Engineer: The target is a probable zinc-binding domain-containing protein from Chryseobacterium, or possibly one domain of it: MKHKKSKYAKCKCCNLIKDKLDVSICLSVLKNIDFVKNSDQKYDLYEWLIDANFEWACDKCINEKRSLIAKPSQQNNIYSPYLAYYSVNLTCKKCGNEFIFTKEDKKFWYEELKFFRESVPLNCLKCRKEIRIFKIQNKVLSQILKKDVKEMSIEELSQIVKIYYEWDKTNKFNFYNKIIKARQN

The starting minibinder is: MEIVSAKHYKNEKGESIIAVTFSNGNIFEFEVEDEKMEQFINLSDDEKIDAADEALFKKREFF

This is the structural model for those sequences.
């Protein structure tokens, strides 16, 4: 290469314009992926990096810990692995609030859980907790409500009352609470 | 993405391991304390899914 000219690309982690010299870490990661090493690669690796669907970050972002180096060999994304992770904003499907899919959570998501590249979390942490609590409460109600009321224990009735109170189901709360009080008299 | 099964075993180091299978077929394994494993062993299959989901959530609130 007599006259090295490189295209510019925007680092999506810091939003600054970068060239080939600024992305040496992700180039090294890409170079060492098995399908890249084993191909009869005839294309410019840097142009492949910036033109294809790889996720990358500039060297400055990685060195300053705004982004994490990814491990493509640990991912379930054979031909389009992440090369680096940076935090992104997502919109919660339940509450509509923005939440951050952090670089650390992305590493766990794609390297430990091995979810596909297209997979992202749907809900913020608060809504994920609420969904889990609601699932548990539904299972408890379903199990207890299989019984006739006269066969329910005071402990089971108390669980029902607690759940319906939390759900703001006033009529059902009052119905079961009245049964508890009648039995205790 | 949800957990569809959960299994348990002791590895070669004697550590108590829970293995969860996700609906996409991926398997994730994590260590738990022996005391938690004693509670886990006697659960039904559905209860094991719920207990493993809770244990994974406590380990990583993200999920």
């Amino acid at each position: 290469m007599k006259h090295k000219k490189s295209k510019y690309a925007k680092c999506k982690c810091c939003n600054l314009i970068k060239d080939k010299l600024d992305v040496s870490i992700c180039l090294s990661v890409l170079k060492n992926i098995d399908f890249v090493k084993n191909s009869d690669q005839k294309y410019d690796l840097y142009e492949w990096l910036i033109d294809a669907n790889f996720e990358w970050a500039c060297d400055k972002c990685i060195n300053e810990k705004r982004s994490l180096i990814a491990k493509p060999s640990q991912q379930n994304n054979i031909y389009s692995p992440y090369l680096a992770y940076y935090s992104v904003n997502l919109t919660c499907k339940k509450c509509g609030n923005e939440f951050i899919f952090t670089k650390e959570d992305k590493k766990f998501w794609y390297e430990e859980l091995k979810f596909f590249r297209e997979s992202v979390p749907l809900n913020c942490l608060k809504c994920r907790k609420e969904i889990r609590i609601f699932k548990i409460q539904n299972k408890v109600l379903s199990q207890i409500l299989k019984k006739d009321v006269k066969e329910m224990s005071i402990e089971e009735l108390s669980q029902i009352v607690k759940i319906y109170y939390e759900w703001d189901k006033t009529n059902k709360f009052n119905f079961y609470n009245k049964i508890i009080k009648a039995r205790q008299n | 993405m949800e957990i569809v099964s959960a299994k348990h075993y002791k590895n070669e180091k004697g550590e108590s391991i829970i293995a969860v299978t996700f609906s996409n077929g991926n398997i994730f394994e994590f260590e738990v304390e022996d005391e938690k494993m004693e509670q886990f062993i006697n659960l039904s299959d559905d209860e094991k899914i719920d207990a493993a989901d809770e244990a994974l959530f406590k380990k990583r609130e993200f999920f």

All structures and binding changes here are computed predictions, not laboratory measurements.

What does K58->D + F62->Y do to the binder?

Analyst: Predicted affinity is lower. The changes reverse a charge in the second helix and add a hydroxyl in the tail. Neither design has a reliable placement on the target, so contacts cannot explain the drop. The starting design remains the parent.

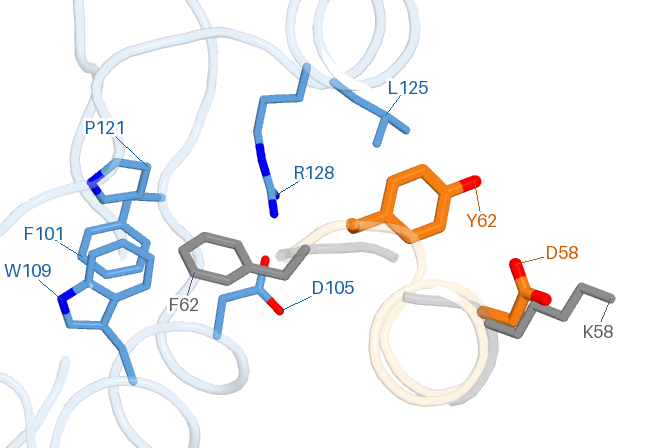
K58->D + F62->Y near target D105, W109 and R128, with old side chains gray, new ones orange and target residues blue. Dashes in these pictures mark polar contacts in a single prediction; a bond that most other predictions lack is treated as absent in the text.

Engineer: What about E54->L + R60->Y?

Analyst: Predicted affinity is higher, and this candidate becomes the parent. A defined binding pose appears, with L54 against target I136 and Y60 against target F108. Replacing charged residues on the second helix probably suits these hydrophobic partners, though neither change can take the credit alone.

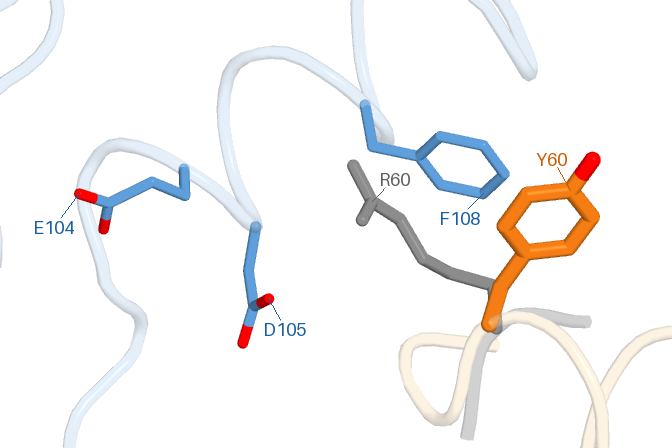
R60->Y with target E104, D105 and F108.

Engineer: And E47->D + D53->N in that helix?

Analyst: Predicted affinity is much lower, so both are dropped. E47 only grazed target K139, while D53 formed a salt bridge with target R132. The pose is now uncertain, plausibly because neutral asparagine cannot maintain that charge pair.

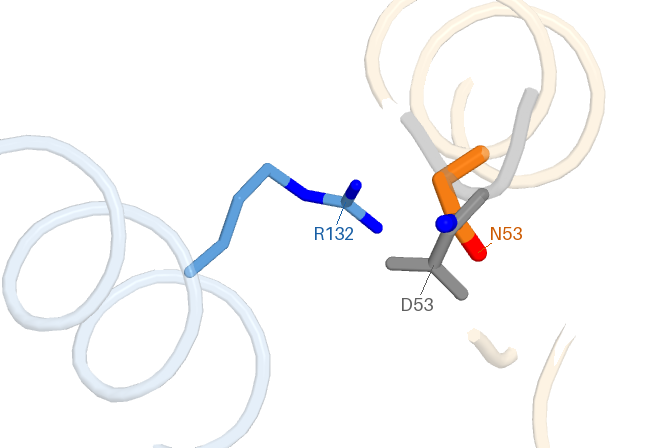
D53->N with target R132.

Engineer: How does D53->T + Y60->F fare?

Analyst: Its predicted affinity is far lower, with no dependable pose. Phenylalanine keeps the ring that met target F108, but threonine removes the charge facing target R132. That again suggests D53 matters, although losing the tyrosine hydroxyl could contribute.

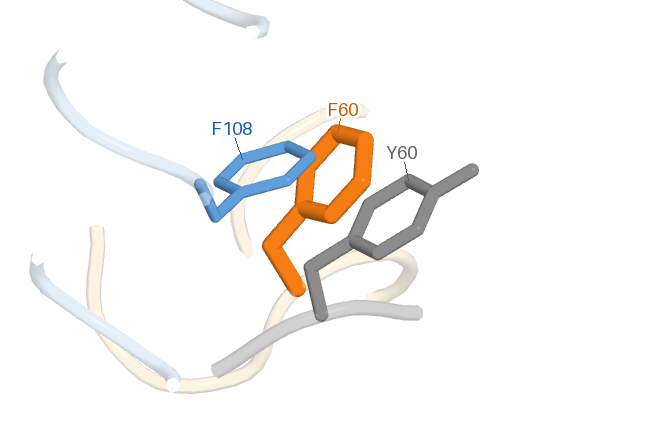
Y60->F with target F108.

Engineer: What happens with F28->I + F57->Y?

Analyst: This gives much lower predicted affinity. F28, on the third strand, lay against target F108, E112 and L113, while F57, on the second helix, nestled among target L125, R128, K129 and R132. Removing one ring and making the other more polar may disturb both patches, and the placement becomes unreliable.

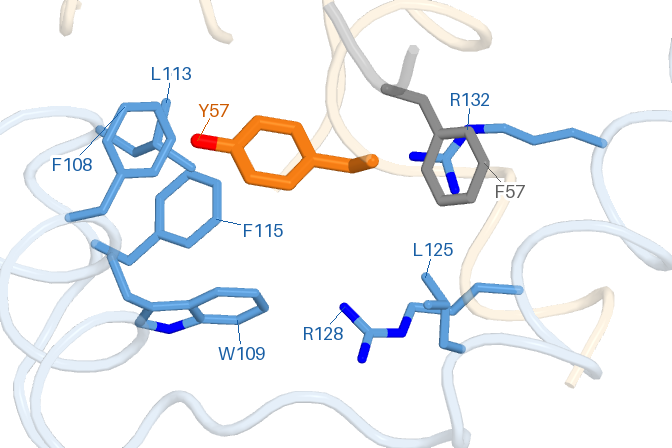
F57->Y laid onto the earlier design's pose, with target L125, R128 and R132.

Engineer: Does D46->E + F63->P make a difference?

Analyst: Predicted affinity is higher, and both carry forward. Position 46 gives up its faint contact with target K139. At the tail's end, P63 keeps phenylalanine's contact with target F115 and its backbone hydrogen bond to target R132, and also reaches target W109 and L113. Binder F62 trades a backbone hydrogen bond to target R128 for side-chain packing there. The compact, rigid proline may seat the tail better.

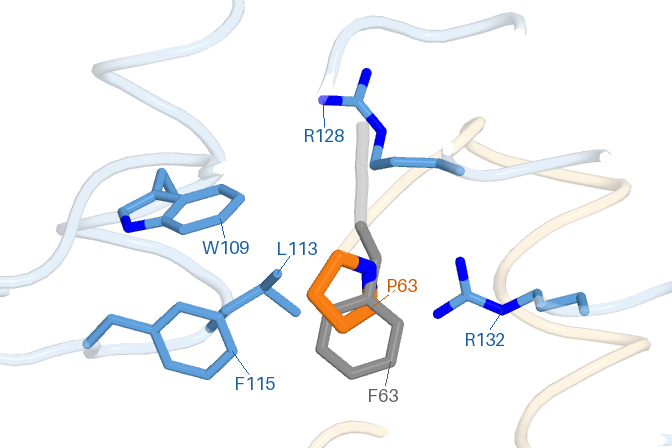
F63->P with target W109, L113, F115 and R132.

Engineer: What about D50->E on its own?

Analyst: It makes a new parent, with higher predicted affinity. D50 formed salt bridges with target K135 and K139, whereas E50 keeps only the latter, and binder F62 gains contact with target P121. The longer acid may let the helix and tail settle differently, but the contacts do not fully explain the gain.

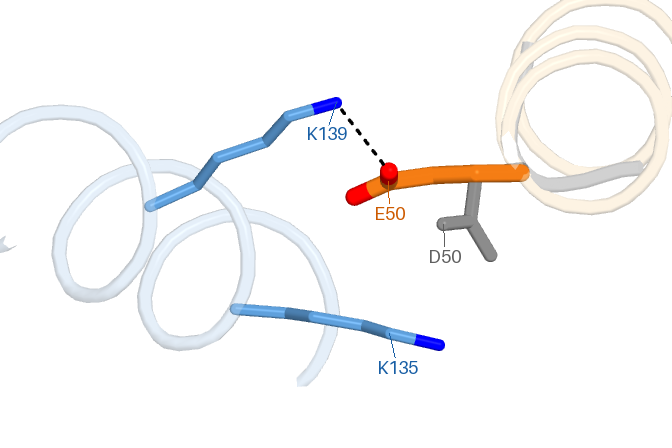
D50->E with target K135 and K139.

Engineer: And F28->Y?

Analyst: Predicted affinity is far lower, and the binder has no clear placement. The only addition is a hydroxyl on the ring that met target F108, E112 and L113. Since isoleucine also appeared in a much poorer candidate, this spot probably needs phenylalanine's particular shape and nonpolar edge.

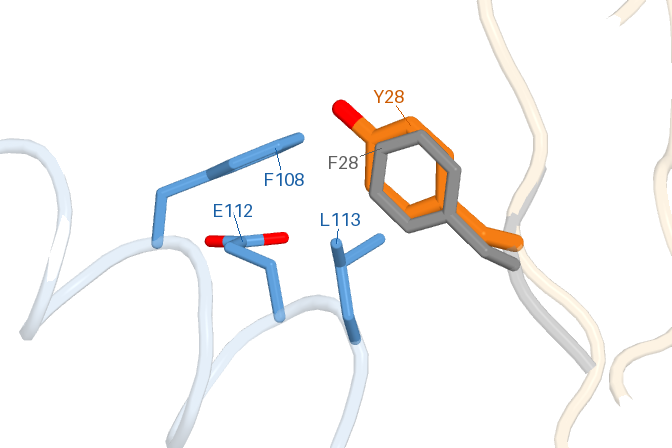
F28->Y with target F108, E112 and L113.

Engineer: What comes of N24->I + E61->G?

Analyst: The candidate has higher predicted affinity and becomes the parent. Loop residue N24 hydrogen-bonded to the backbone of target K114, whereas I24 rests against target F115 and F116, natural partners for a hydrophobic side chain. G61 loses glutamate's contact with target L125 but keeps the backbone hydrogen bond to target R128. The new packing, glycine's backbone freedom or both could be responsible.

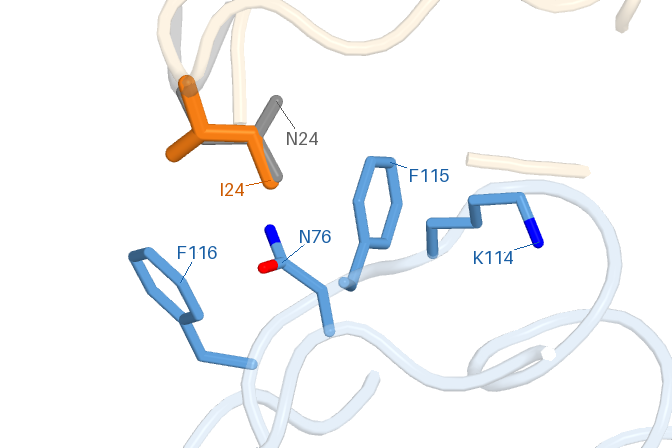
N24->I with target K114, F115 and F116.

Engineer: How about F62->Y + P63->L in the tail?

Analyst: Predicted affinity is much lower. In the parent, F62 sits among target D105, F108, W109, P121 and R128, while P63 touches target F115 and makes a backbone hydrogen bond to target R132. With an extra hydroxyl and without proline's constraint, the tail may no longer fit, and the whole pose becomes doubtful.

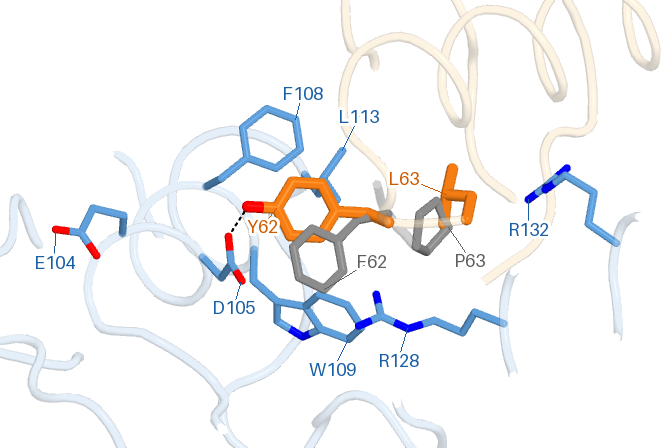
F62->Y + P63->L with target D105, F108, W109 and R132.

Engineer: What does F22->G + L54->M do?

Analyst: It leaves predicted affinity far lower and the pose unresolved. F22, on the second strand, covered target L113 and F115, and L54 lay against target R132 and I136. Methionine is still hydrophobic, so deleting the ring is the likelier cause, perhaps also by destabilizing the strand.

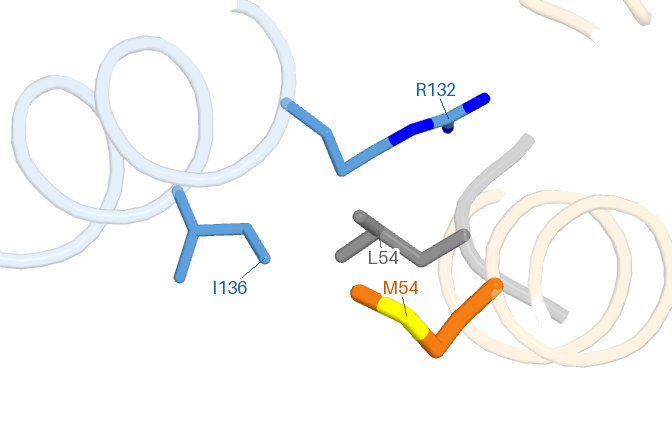
L54->M with target R132 and I136.

Engineer: And F28->I + F62->I?

Analyst: Much lower predicted affinity results, without a trustworthy placement. Both rings contacted target F108, and F62 also met target W109 and P121. Isoleucine is nonpolar but shorter and branched, so it probably cannot reproduce their broad, flat contacts.

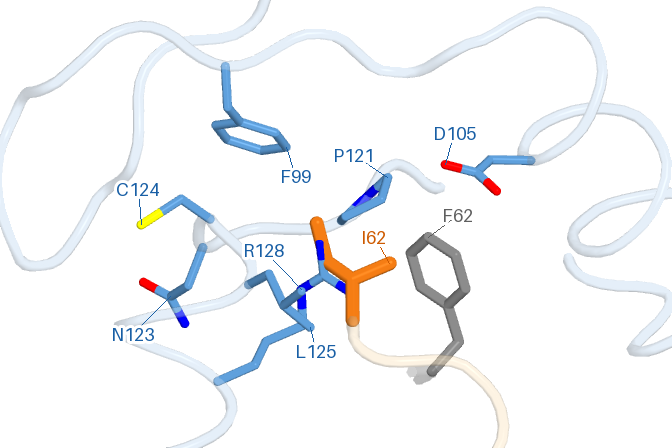
F62->I laid onto the earlier design's pose, with target D105, P121, L125 and R128.

Engineer: What about F22->H?

Analyst: Predicted affinity is far lower. Histidine only brushes target L113 and loses phenylalanine's contact with target F115. Together with the glycine candidate, this suggests the patch needs a large nonpolar side chain, which a smaller, polar ring cannot replace.

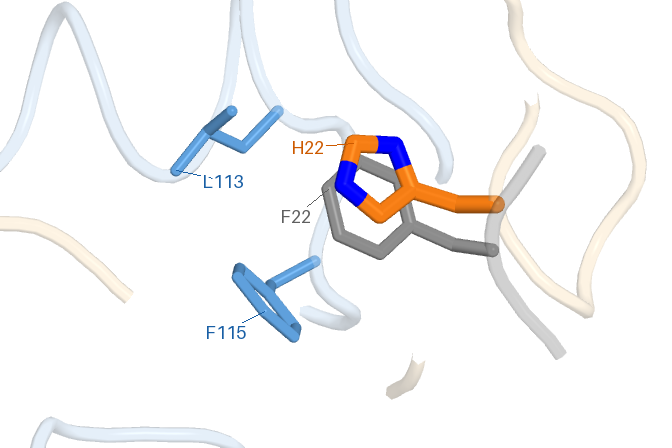
F22->H with target L113 and F115.

Engineer: How does F62->W compare?

Analyst: Predicted affinity is essentially unchanged, so the parent keeps F62. Tryptophan retains phenylalanine's contacts, reaches target F101 and hydrogen-bonds to target D105. The pocket appears to accept a larger ring, but the added contacts bring no net gain.

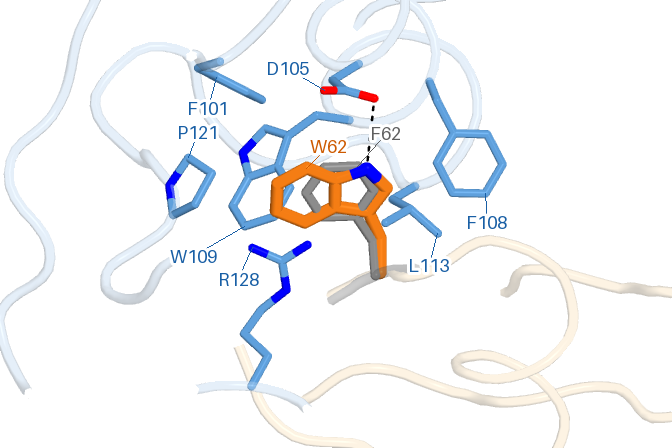
F62->W with target F101, D105, F108 and W109.

Engineer: And L54->E + F62->Y?

Analyst: Here predicted affinity is lower. E54 forms a salt bridge with target R132 but gives up leucine's contact with target I136, and binder P63 loses its backbone hydrogen bond to R132. Y62 keeps the ring contacts and hydrogen-bonds to target D105. The new polar bonds apparently do not repay the losses. Tyrosine does fit here, which casts suspicion on P63->L in the earlier tail candidate.

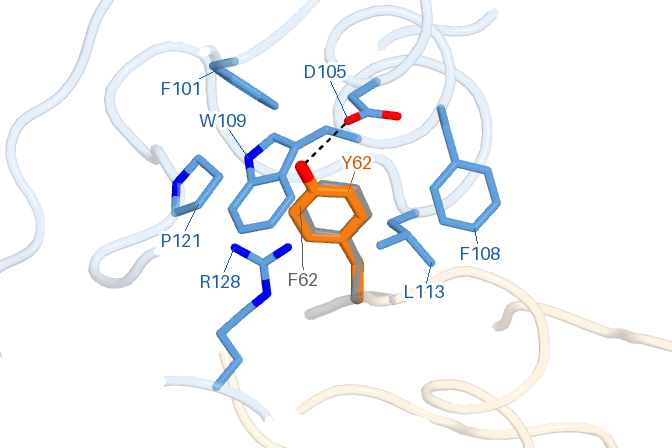
F62->Y with target D105, F108, W109 and R128.

Engineer: What does L54->D do by itself?

Analyst: It gives lower predicted affinity. Leucine lay against target R132 and I136, while the short, charged aspartate makes no lasting contact with the target. This single change supports the idea that hydrophobic bulk suits position 54 better than an acid does.

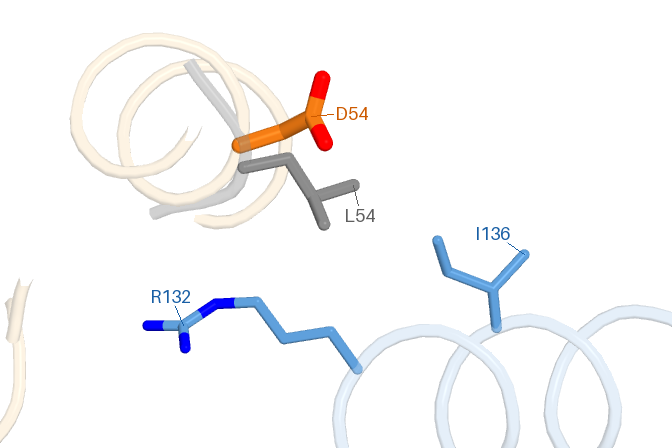
L54->D with target R132 and I136.

Engineer: What about E50->R + F57->V?

Analyst: Predicted affinity is much lower, and the placement is uncertain. Arginine puts a positive charge where E50 paired with target K139. Valine removes the ring that lay against target L125, R128, K129 and R132. Repulsion, lost packing or both could explain the drop.

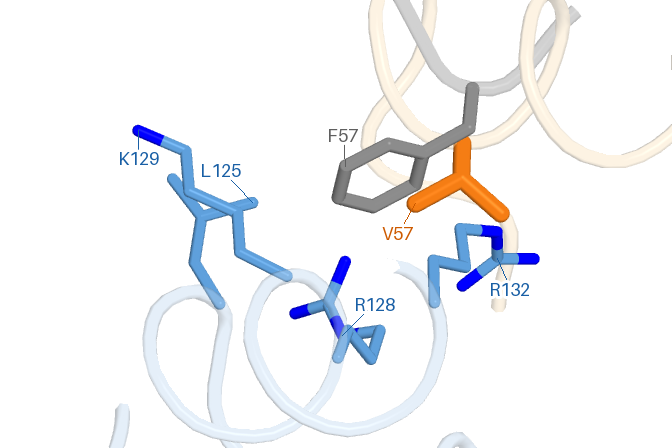
F57->V laid onto the earlier design's pose, with target L125, R128, K129 and R132.

Engineer: And I24->N + F57->I?

Analyst: This candidate's predicted affinity is far lower, with no settled pose. It removes the isoleucine that met target F115 and F116, and the ring beside target L125 and R128. Earlier parents held a pose with N24, so F57->I is the stronger suspect.

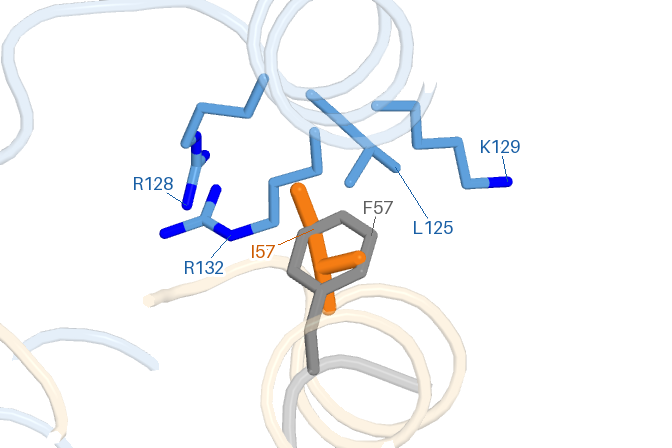
F57->I with target L125, R128, K129 and R132.

Engineer: Which design is best overall?

Analyst: The parent carrying N24->I + D46->E + D50->E + E54->L + R60->Y + E61->G + F63->P. Its predicted affinity is far higher than the starting design's, and its interface is modelled with confidence.

Its sequence is: MEIVSAKHYKNEKGESIIAVTFSIGNIFEFEVEDEKMEQFINLSDEEKIEAADLALFKKYGFP

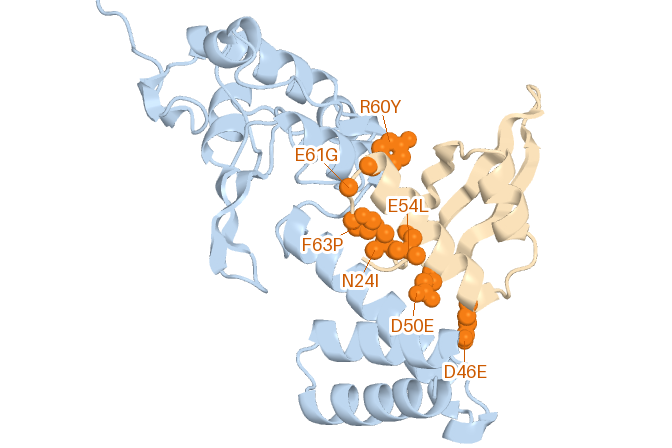
The final complex, with the target pale blue, the binder pale orange and side chains that differ from the start as orange spheres.

Engineer: What does this target want from a binder?

Analyst: The predictions favor broad hydrophobic contact supported by acids. Binder F22, I24 and F28 cover the patch around target F108, L113, F115 and F116, helped by M1 and by N26's hydrogen bond to the backbone of target L113. On the second helix, they favor phenylalanine at 57 beside target L125, leucine at 54 against target I136, and tyrosine at 60 against target F108. Acids at 50 and 53 pair with target K139 and R132.

In the tail, the predictions favor a large aromatic at 62, phenylalanine or tryptophan, between G61 and P63, whose backbones hydrogen-bond to target R128 and R132.

The clearest things to avoid, each seen as a single change, are histidine at 22, tyrosine at 28 and aspartate at 54. Paired changes also argue against replacing F57 or P63, putting isoleucine at 28 or 62, and removing the negative charge at 50 or 53.